# Reviewing a minibinder against nucleoid-associated protein DCY42_04440

A glutamine stands among isoleucine, methionine and leucine side chains on one helix of the bacterial nucleoid-associated protein DCY42_04440, a polar spot on a largely greasy face. An 80-residue minibinder lies along this face and also reaches the target's C-terminal tail.

Target sequence: MKRGGLPKGMAQQIQAMQQKLQQAQQELAKAEVTGSAGGGVVKVTLRGDQTCTKVEIAPEMLADADHEMLQDLVLAAFNQAQEAMAQLTAEKLGPFSSALGM

Starting binder: SDEMRELAELAEESGFFEFLERFAPDSPRFRELRDQFREAIEEGDFEEAMRYAYQAALEAGMGEIEALQQLFRFMRRVLD

The predicted pose of the binder on its target:
Amino acid sequence: MKRGGLPKGMAQQIQAMQQKLQQAQQELAKAEVTGSAGGGVVKVTLRGDQTCTKVEIAPEMLADADHEMLQDLVLAAFNQAQEAMAQLTAEKLGPFSSALGM
Amino acid sequence: SDEMRELAELAEESGFFEFLERFAPDSPRFRELRDQFREAIEEGDFEEAMRYAYQAALEAGMGEIEALQQLFRFMRRVLD
Repeated sequence: MKRGGLPKGMAQQIQAMQQKLQQAQQELAKAEVTGSAGGGVVKVTLRGDQTCTKVEIAPEMLADADHEMLQDLVLAAFNQAQEAMAQLTAEKLGPFSSALGM
Repeated sequence: SDEMRELAELAEESGFFEFLERFAPDSPRFRELRDQFREAIEEGDFEEAMRYAYQAALEAGMGEIEALQQLFRFMRRVLD
């Protein structure tokens, strides 16, 4: 049988990788990243389950608001946060990519 | 390496690409990845074969974690 010819411990190795991947997924779901724009006057915090958990706008931005500039800063902070989450995901998945020869 | 060959053969035997084809977009890129996977297996380029299988899962719309989870799940089915 084709299945019976594989190295001993292969099933255990794959099962161990599955368990570590599930742990990585759980860690990513709880992880938070913060993007910022305008030197920190707008900050957006995202959690790995794709929830936005916090938006911070410096009060002086509201007092002098050009609403179009505020919109641009929120967009930029959100996009930076999304990029940070993608980078964190890649870092957490790196060991699994290496194990598969990727 | 022998380990990469065995992993690539497990992925091929698992029916992983057949599974992806049920949900894959009708796209030239997916068909190219499938053909590249099969060619890599025939030429013994098993590291490339695994890379193509992963990329095909992403092209089918899976996120990175889901692609790895499904690949491992299908390989486990061959061993069980």

All structures are computed, and each effect on binding is judged from a predicted interface rather than measured. Every mutant is built on the current lead, the best design so far, and compared with it.

## F72->L

F72, on binder helix 5, lies against target I14, M17, Q18, L21 and L100. The predicted consequence of leucine here is a gain in complex formation, and the mutant becomes the current lead.

L72 keeps target M17 and Q18, while binder M75 now reaches target I14. A smaller, still hydrophobic side chain may let the helices settle together more comfortably.

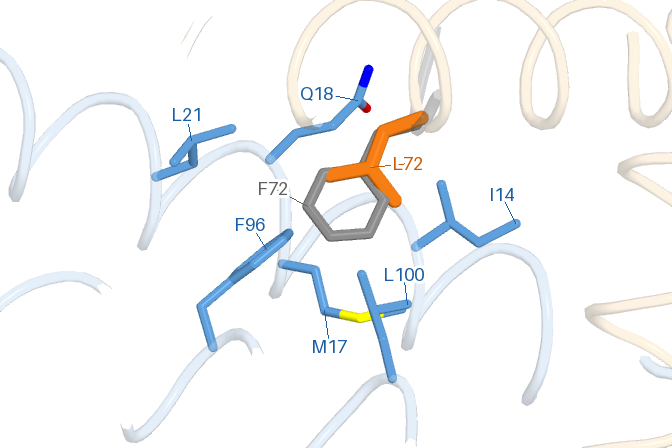
F72->L beside target I14, M17, Q18, L21 and L100, with the old side chain gray, the new one orange and target residues blue. Each close-up shows one of several predicted models, with close polar atoms joined by dashes; the text goes by what most predictions agree on, which may be fewer bonds.

## E6->D + L10->Q

On binder helix 1, E6 rests on target P7 and L10 on target M10. Our calculations indicate that the pair strongly disfavors complex formation, and it is dropped.

The mutant cannot be placed reliably on the target. Aspartate suits helices less well than glutamate, and glutamine brings a polar group to a greasy contact, so either change could be responsible.

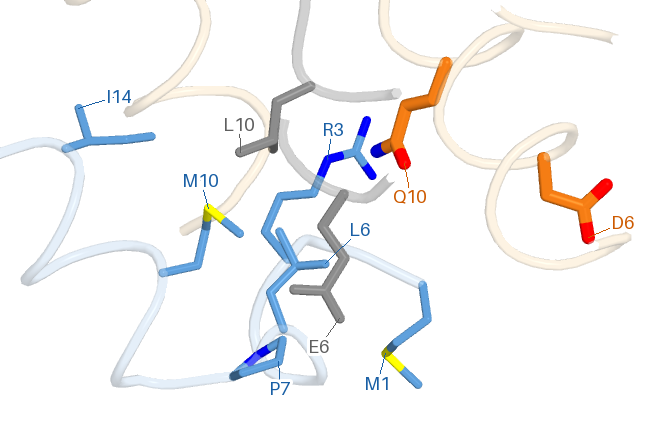
E6->D + L10->Q overlaid on the current lead's pose, near target L6, P7, M10 and I14.

## M4->Q + L7->V

Binder M4 touches target L100 and G101, while L7, a turn along helix 1, meets target M10 and I14. The mutant's predicted affinity is far lower than that of the current lead, which stays.

No dependable bound arrangement emerges. Added polarity at position 4 and shorter reach at position 7 could both erode hydrophobic packing, but their effects cannot be separated.

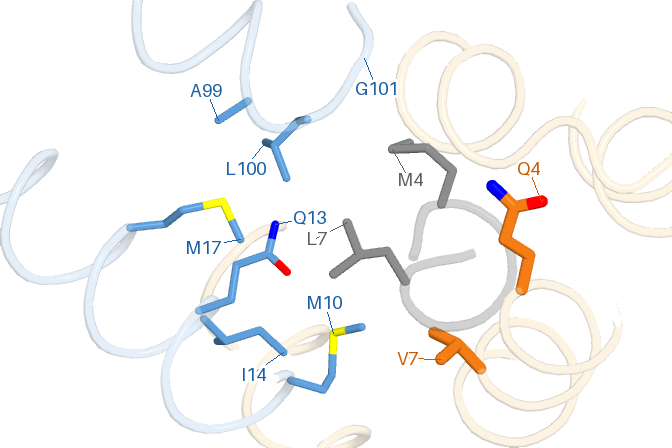
M4->Q + L7->V overlaid on the current lead's pose, with target M10, I14, L100 and G101.

## L68->Q

L68, on binder helix 5, sits against target L21 and L93. Glutamine is predicted to make for a worse binder, so leucine remains.

The binding geometry becomes uncertain. An amide probably pays to shed its water between leucines that offer no side-chain hydrogen bond in return.

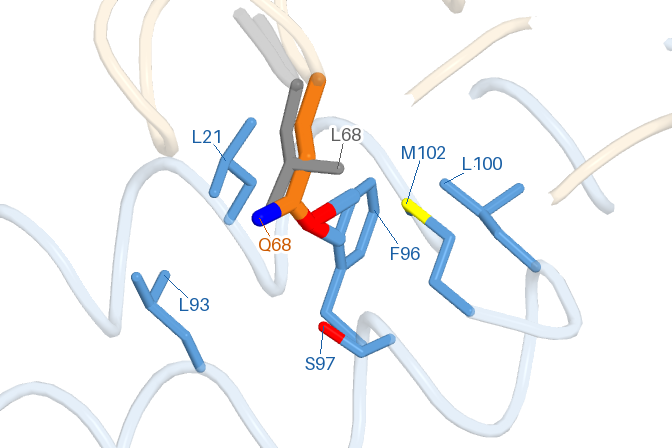
L68->Q among target L21, L93, F96 and L100.

## L7->I

Binder L7, in contact with target M10 and I14, now changes alone to its isomer. The computed result is a large loss in complex formation, and the change is set aside.

The prediction settles on no trustworthy placement. Since size and hydrophobicity are essentially preserved, shape is the likely issue: isoleucine branches closer to the backbone.

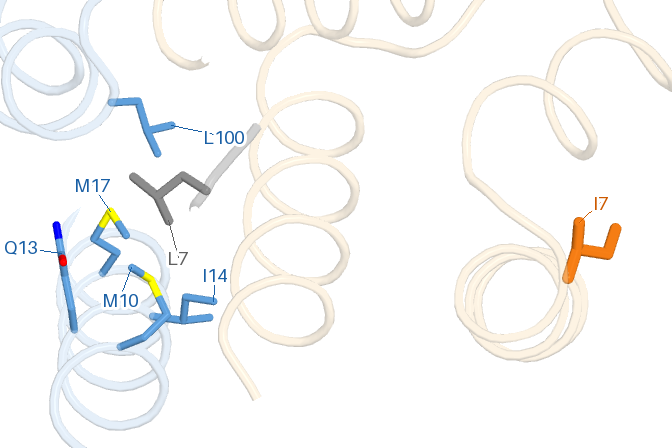
L7->I overlaid on the current lead's pose, near target M10, I14, M17 and L100.

## I65->L + L79->P

These changes lie at opposite ends of binder helix 5, where I65 meets target Q25 and L93, and L79 meets target L6, M10 and A11. By our calculations, the pair heavily disfavors the complex, and neither is kept.

There is no reliable structure to interpret. Proline lacks the backbone NH that a helix uses for hydrogen bonding, making it a plausible cause, though it is not tested alone.

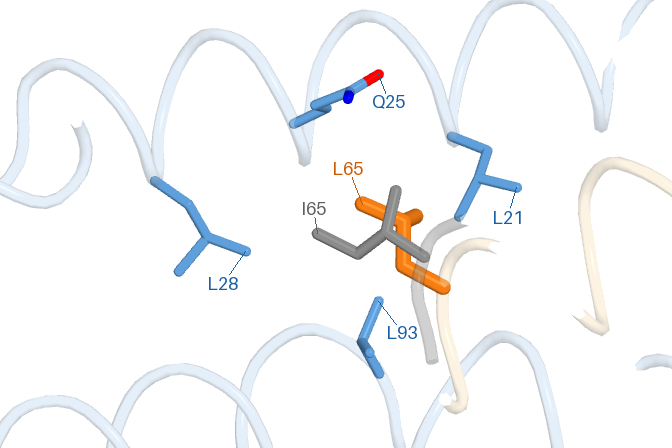
I65->L beside target L21, Q25, L28 and L93.

## I65->V

Valine trims one carbon from binder I65, the neighbor of target Q25 and L93. Predicted affinity seems about the same, and the current lead is retained.

V65 touches the same partners, suggesting that the extra carbon contributes little.

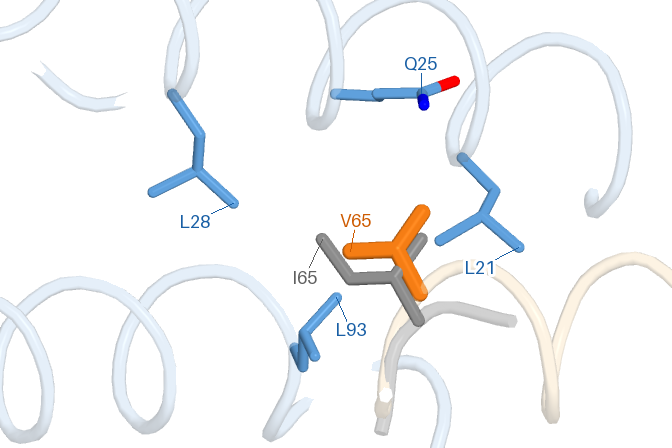
I65->V with target L21, Q25, L28 and L93.

## L7->G

Glycine removes the side chain that binder L7 presents to target M10 and I14. This is expected to make for a worse binder and is not adopted.

G7 only grazes target P7 and M10. Binder L10 picks up target L6 and binder F46 picks up target M10, but binder M4 loses target L100 and binder R76 loses target I14. This rearrangement may partly compensate for the missing leucine, which could explain why glycine costs less than isoleucine.

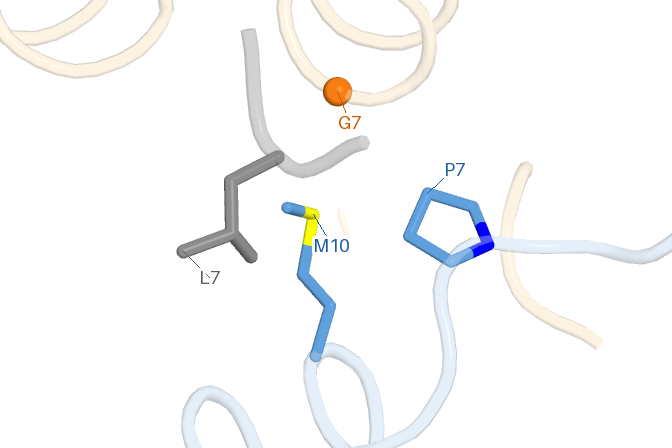
L7->G near target P7 and M10, with the earlier binder superimposed on the mutant's pose.

## M4->I

Binder M4 lies against L100 and G101 at the target's tail. With isoleucine, the modelled effect on complex formation is a gain, and M4->I joins F72->L in the current lead.

I4 keeps the same partners, while binder M75 loses target I14, so the contacts do not explain the improvement. A less flexible hydrophobic side chain may simply cost less to hold in place.

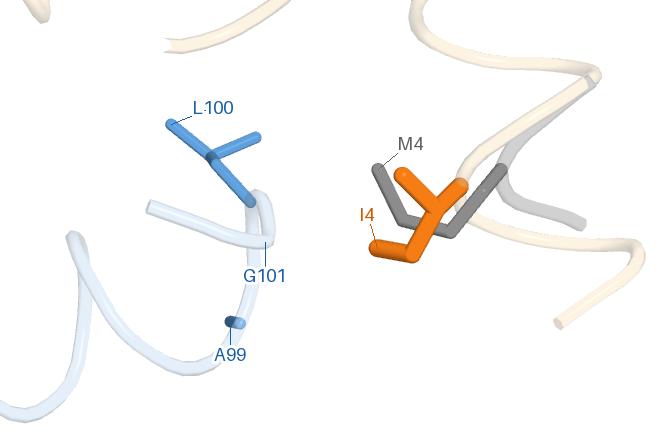
M4->I beside target A99, L100 and G101.

## I65->Y + L79->A

Binder I65 still contacts target Q25 and L93, and binder L79 target L6, M10 and A11. Our calculations indicate that enlarging the first while shrinking the second favors complex formation. Both changes enter the current lead.

Y65 lies along target L21, Q22 and Q25, and A79 retains target M10 and A11. Binder Q69 switches its hydrogen bonding from target Q25 to the side chain and backbone of Q18, the glutamine amid the greasy face. Binder M50 gains target M102, while binder L7 and L68 lose target M10 and L93, respectively. Helix 5 may be better seated, but the credit belongs to the pair.

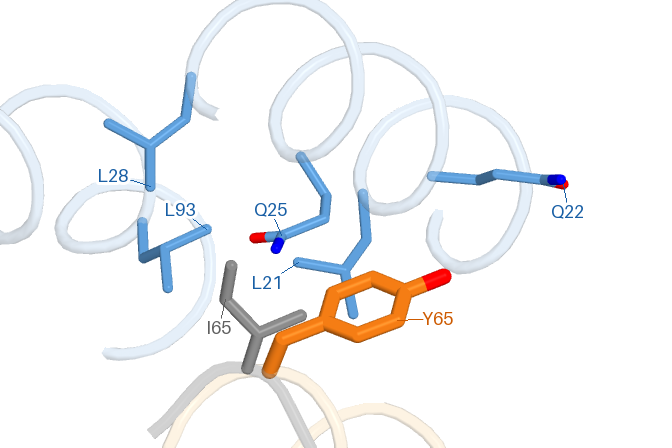
I65->Y with target L21, Q22, Q25, L28 and L93.

## L7->F

In the current lead, binder L7 rests on target L100. The phenylalanine mutant's computed affinity is much lower, so leucine stays.

F7 finds no lasting contact. Binder I4 loses target L100 and G101, and binder M50 loses L100 too, although binder L68, L71 and M75 gain target F96, M102 and L100, respectively. The ring may displace the target's tail, again suggesting that this position depends on leucine's shape.

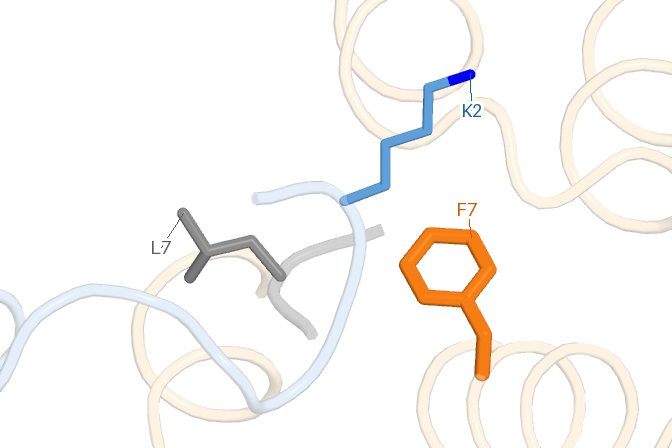
L7->F near target K2, with the earlier binder superimposed on the mutant's pose.

## L68->N

Binder L68 now leans on target L21. Asparagine is predicted to make for a far worse binder and is discarded.

N68 touches target L21 and L93 and hydrogen-bonds to target Q25, but the binder sits differently. As with glutamine, an amide appears to be a poor substitute for a hydrophobic side chain here, even when it finds a partner.

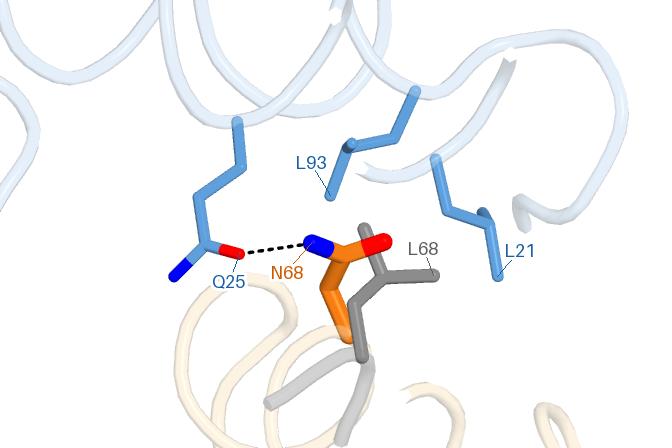
L68->N with target L21, Q25 and L93, the earlier binder superimposed on the mutant's pose.

## R73->E

This change reverses the charge of R73 on binder helix 5, which only brushes target Q18. The predicted consequence for the complex is a large loss, and arginine is retained.

E73 hydrogen-bonds to target Q18, while binder M50 loses target M102. These contacts hardly explain so large an effect. More negative charge on an already acidic binder may contribute.

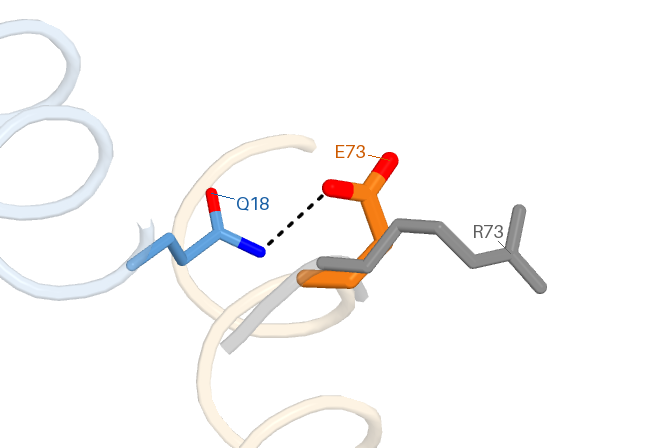
R73->E beside target Q18.

## E12->A

E12, on binder helix 1, has no persistent contact with the target. Our calculations indicate that alanine disfavors complex formation, and the current lead stands.

A12 also stays clear of the target. Binder I4 loses target L100 and G101, while binder L71 gains target M102 and binder M75 gains target I14. The effect looks indirect, perhaps through a shift in helix 1.

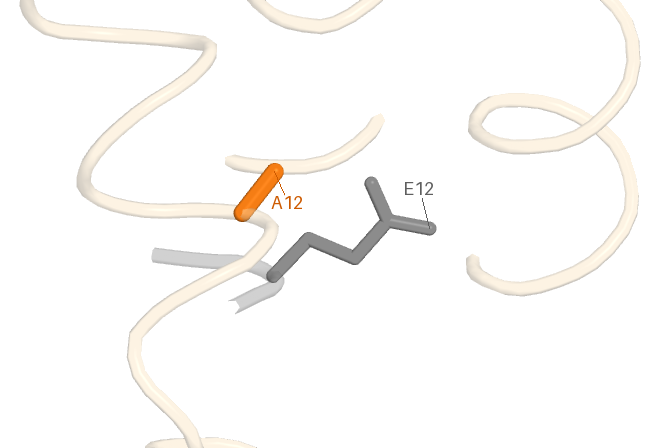
E12->A with the earlier binder superimposed on the mutant's pose and no target residue close enough to draw.

## E6->H

Binder E6 now just skims target G5, P7 and M10. With histidine, modelled affinity appears about level with the current lead, and the change is not carried forward.

H6 hydrogen-bonds to the backbone of target G5 and lies against target L6, P7 and M10. Ordering this probably flexible stretch may cost as much as the contacts return.

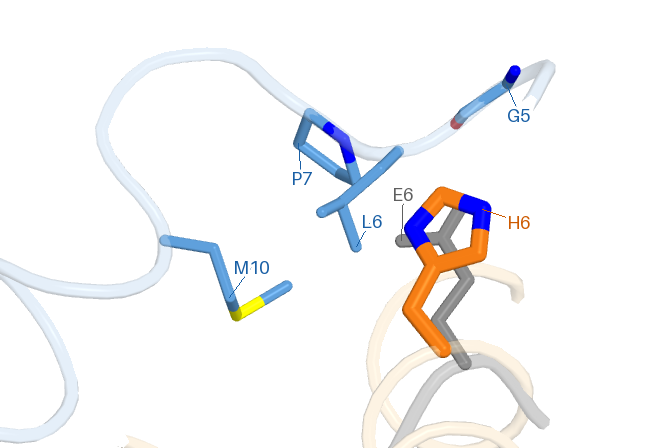
E6->H with target G5, L6, P7 and M10.

## E9->L

E9 is another residue of binder helix 1 without a steady target partner. Leucine is expected to leave binding essentially unchanged, so glutamate stays.

L9 does not engage the target either. Binder D80 gains contact with target G9 and a hydrogen bond to the backbone of target M10, while binder M50 loses target M102. These shifts may offset each other.

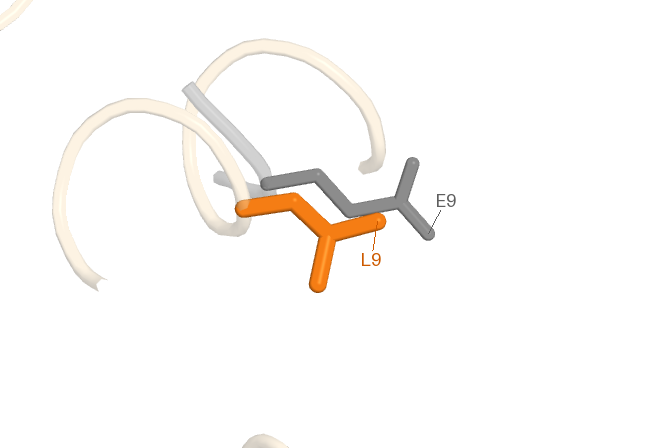
E9->L, with no target residue near enough to draw.

## M50->V

M50, on binder helix 4, supports target L100 and M102. The computed effect of valine is a large loss in complex formation, and methionine is kept.

V50 scarcely reaches either residue. Binder I4, L7 and R76 also lose target G101, L100 and A11, respectively. Methionine's length probably helps hold the tail where helix 1 can meet it.

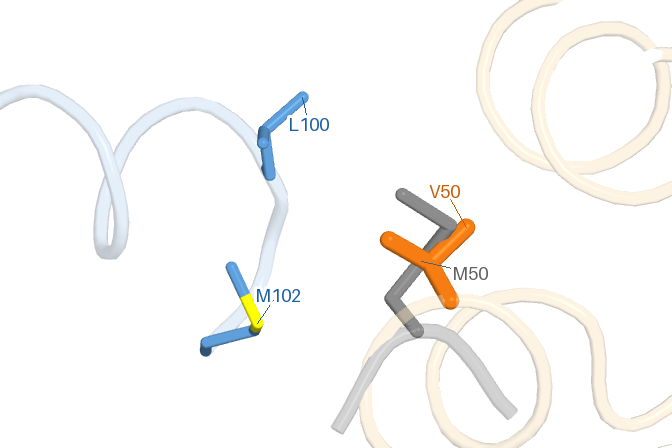
M50->V beside target L100 and M102.

## F72->L + M4->I + I65->Y + L79->A

The best design overall carries these four changes. Its interface is modelled with confidence, and it is predicted to bind far better than the starting binder.

Final sequence: SDEIRELAELAEESGFFEFLERFAPDSPRFRELRDQFREAIEEGDFEEAMRYAYQAALEAGMGEYEALQQLLRFMRRVAD

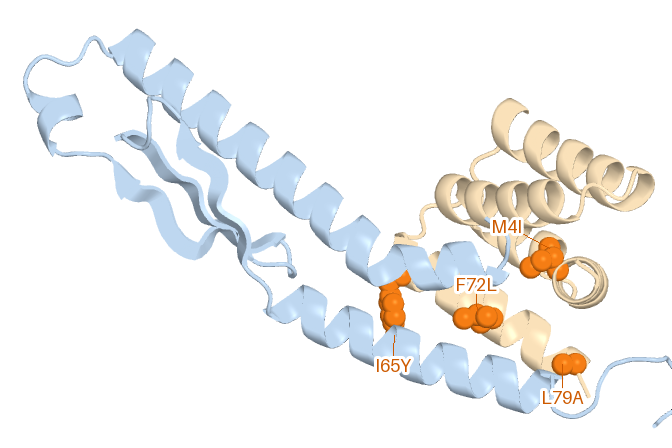
The whole final complex, with the target pale blue, the binder pale orange and the side chains of I4, Y65, L72 and A79 as orange spheres.

## What this target wants from a binder

Along the target helix, the predictions favor leucines at binder positions 68 and 72, covering target I14, M17 and L21, with binder Q69 and R76 hydrogen-bonding to target Q18. At the ends of binder helix 5, tyrosine at 65 and alanine at 79 are favored as a pair.

Around target L100, G101 and M102, they favor closely fitted hydrophobic side chains on the binder: isoleucine at 4, leucine at 7 and a long methionine at 50, backed by E47, R51 and Y54.

They disfavor amides at binder position 68, every replacement tried at 7, and valine at 50. The paired changes also counsel caution with glutamine at 4 or 10, aspartate at 6 and proline at 79. Binder E12 and R73 are worth keeping despite little or no direct contact, and an added hydrogen bond alone is no assurance of better predicted binding.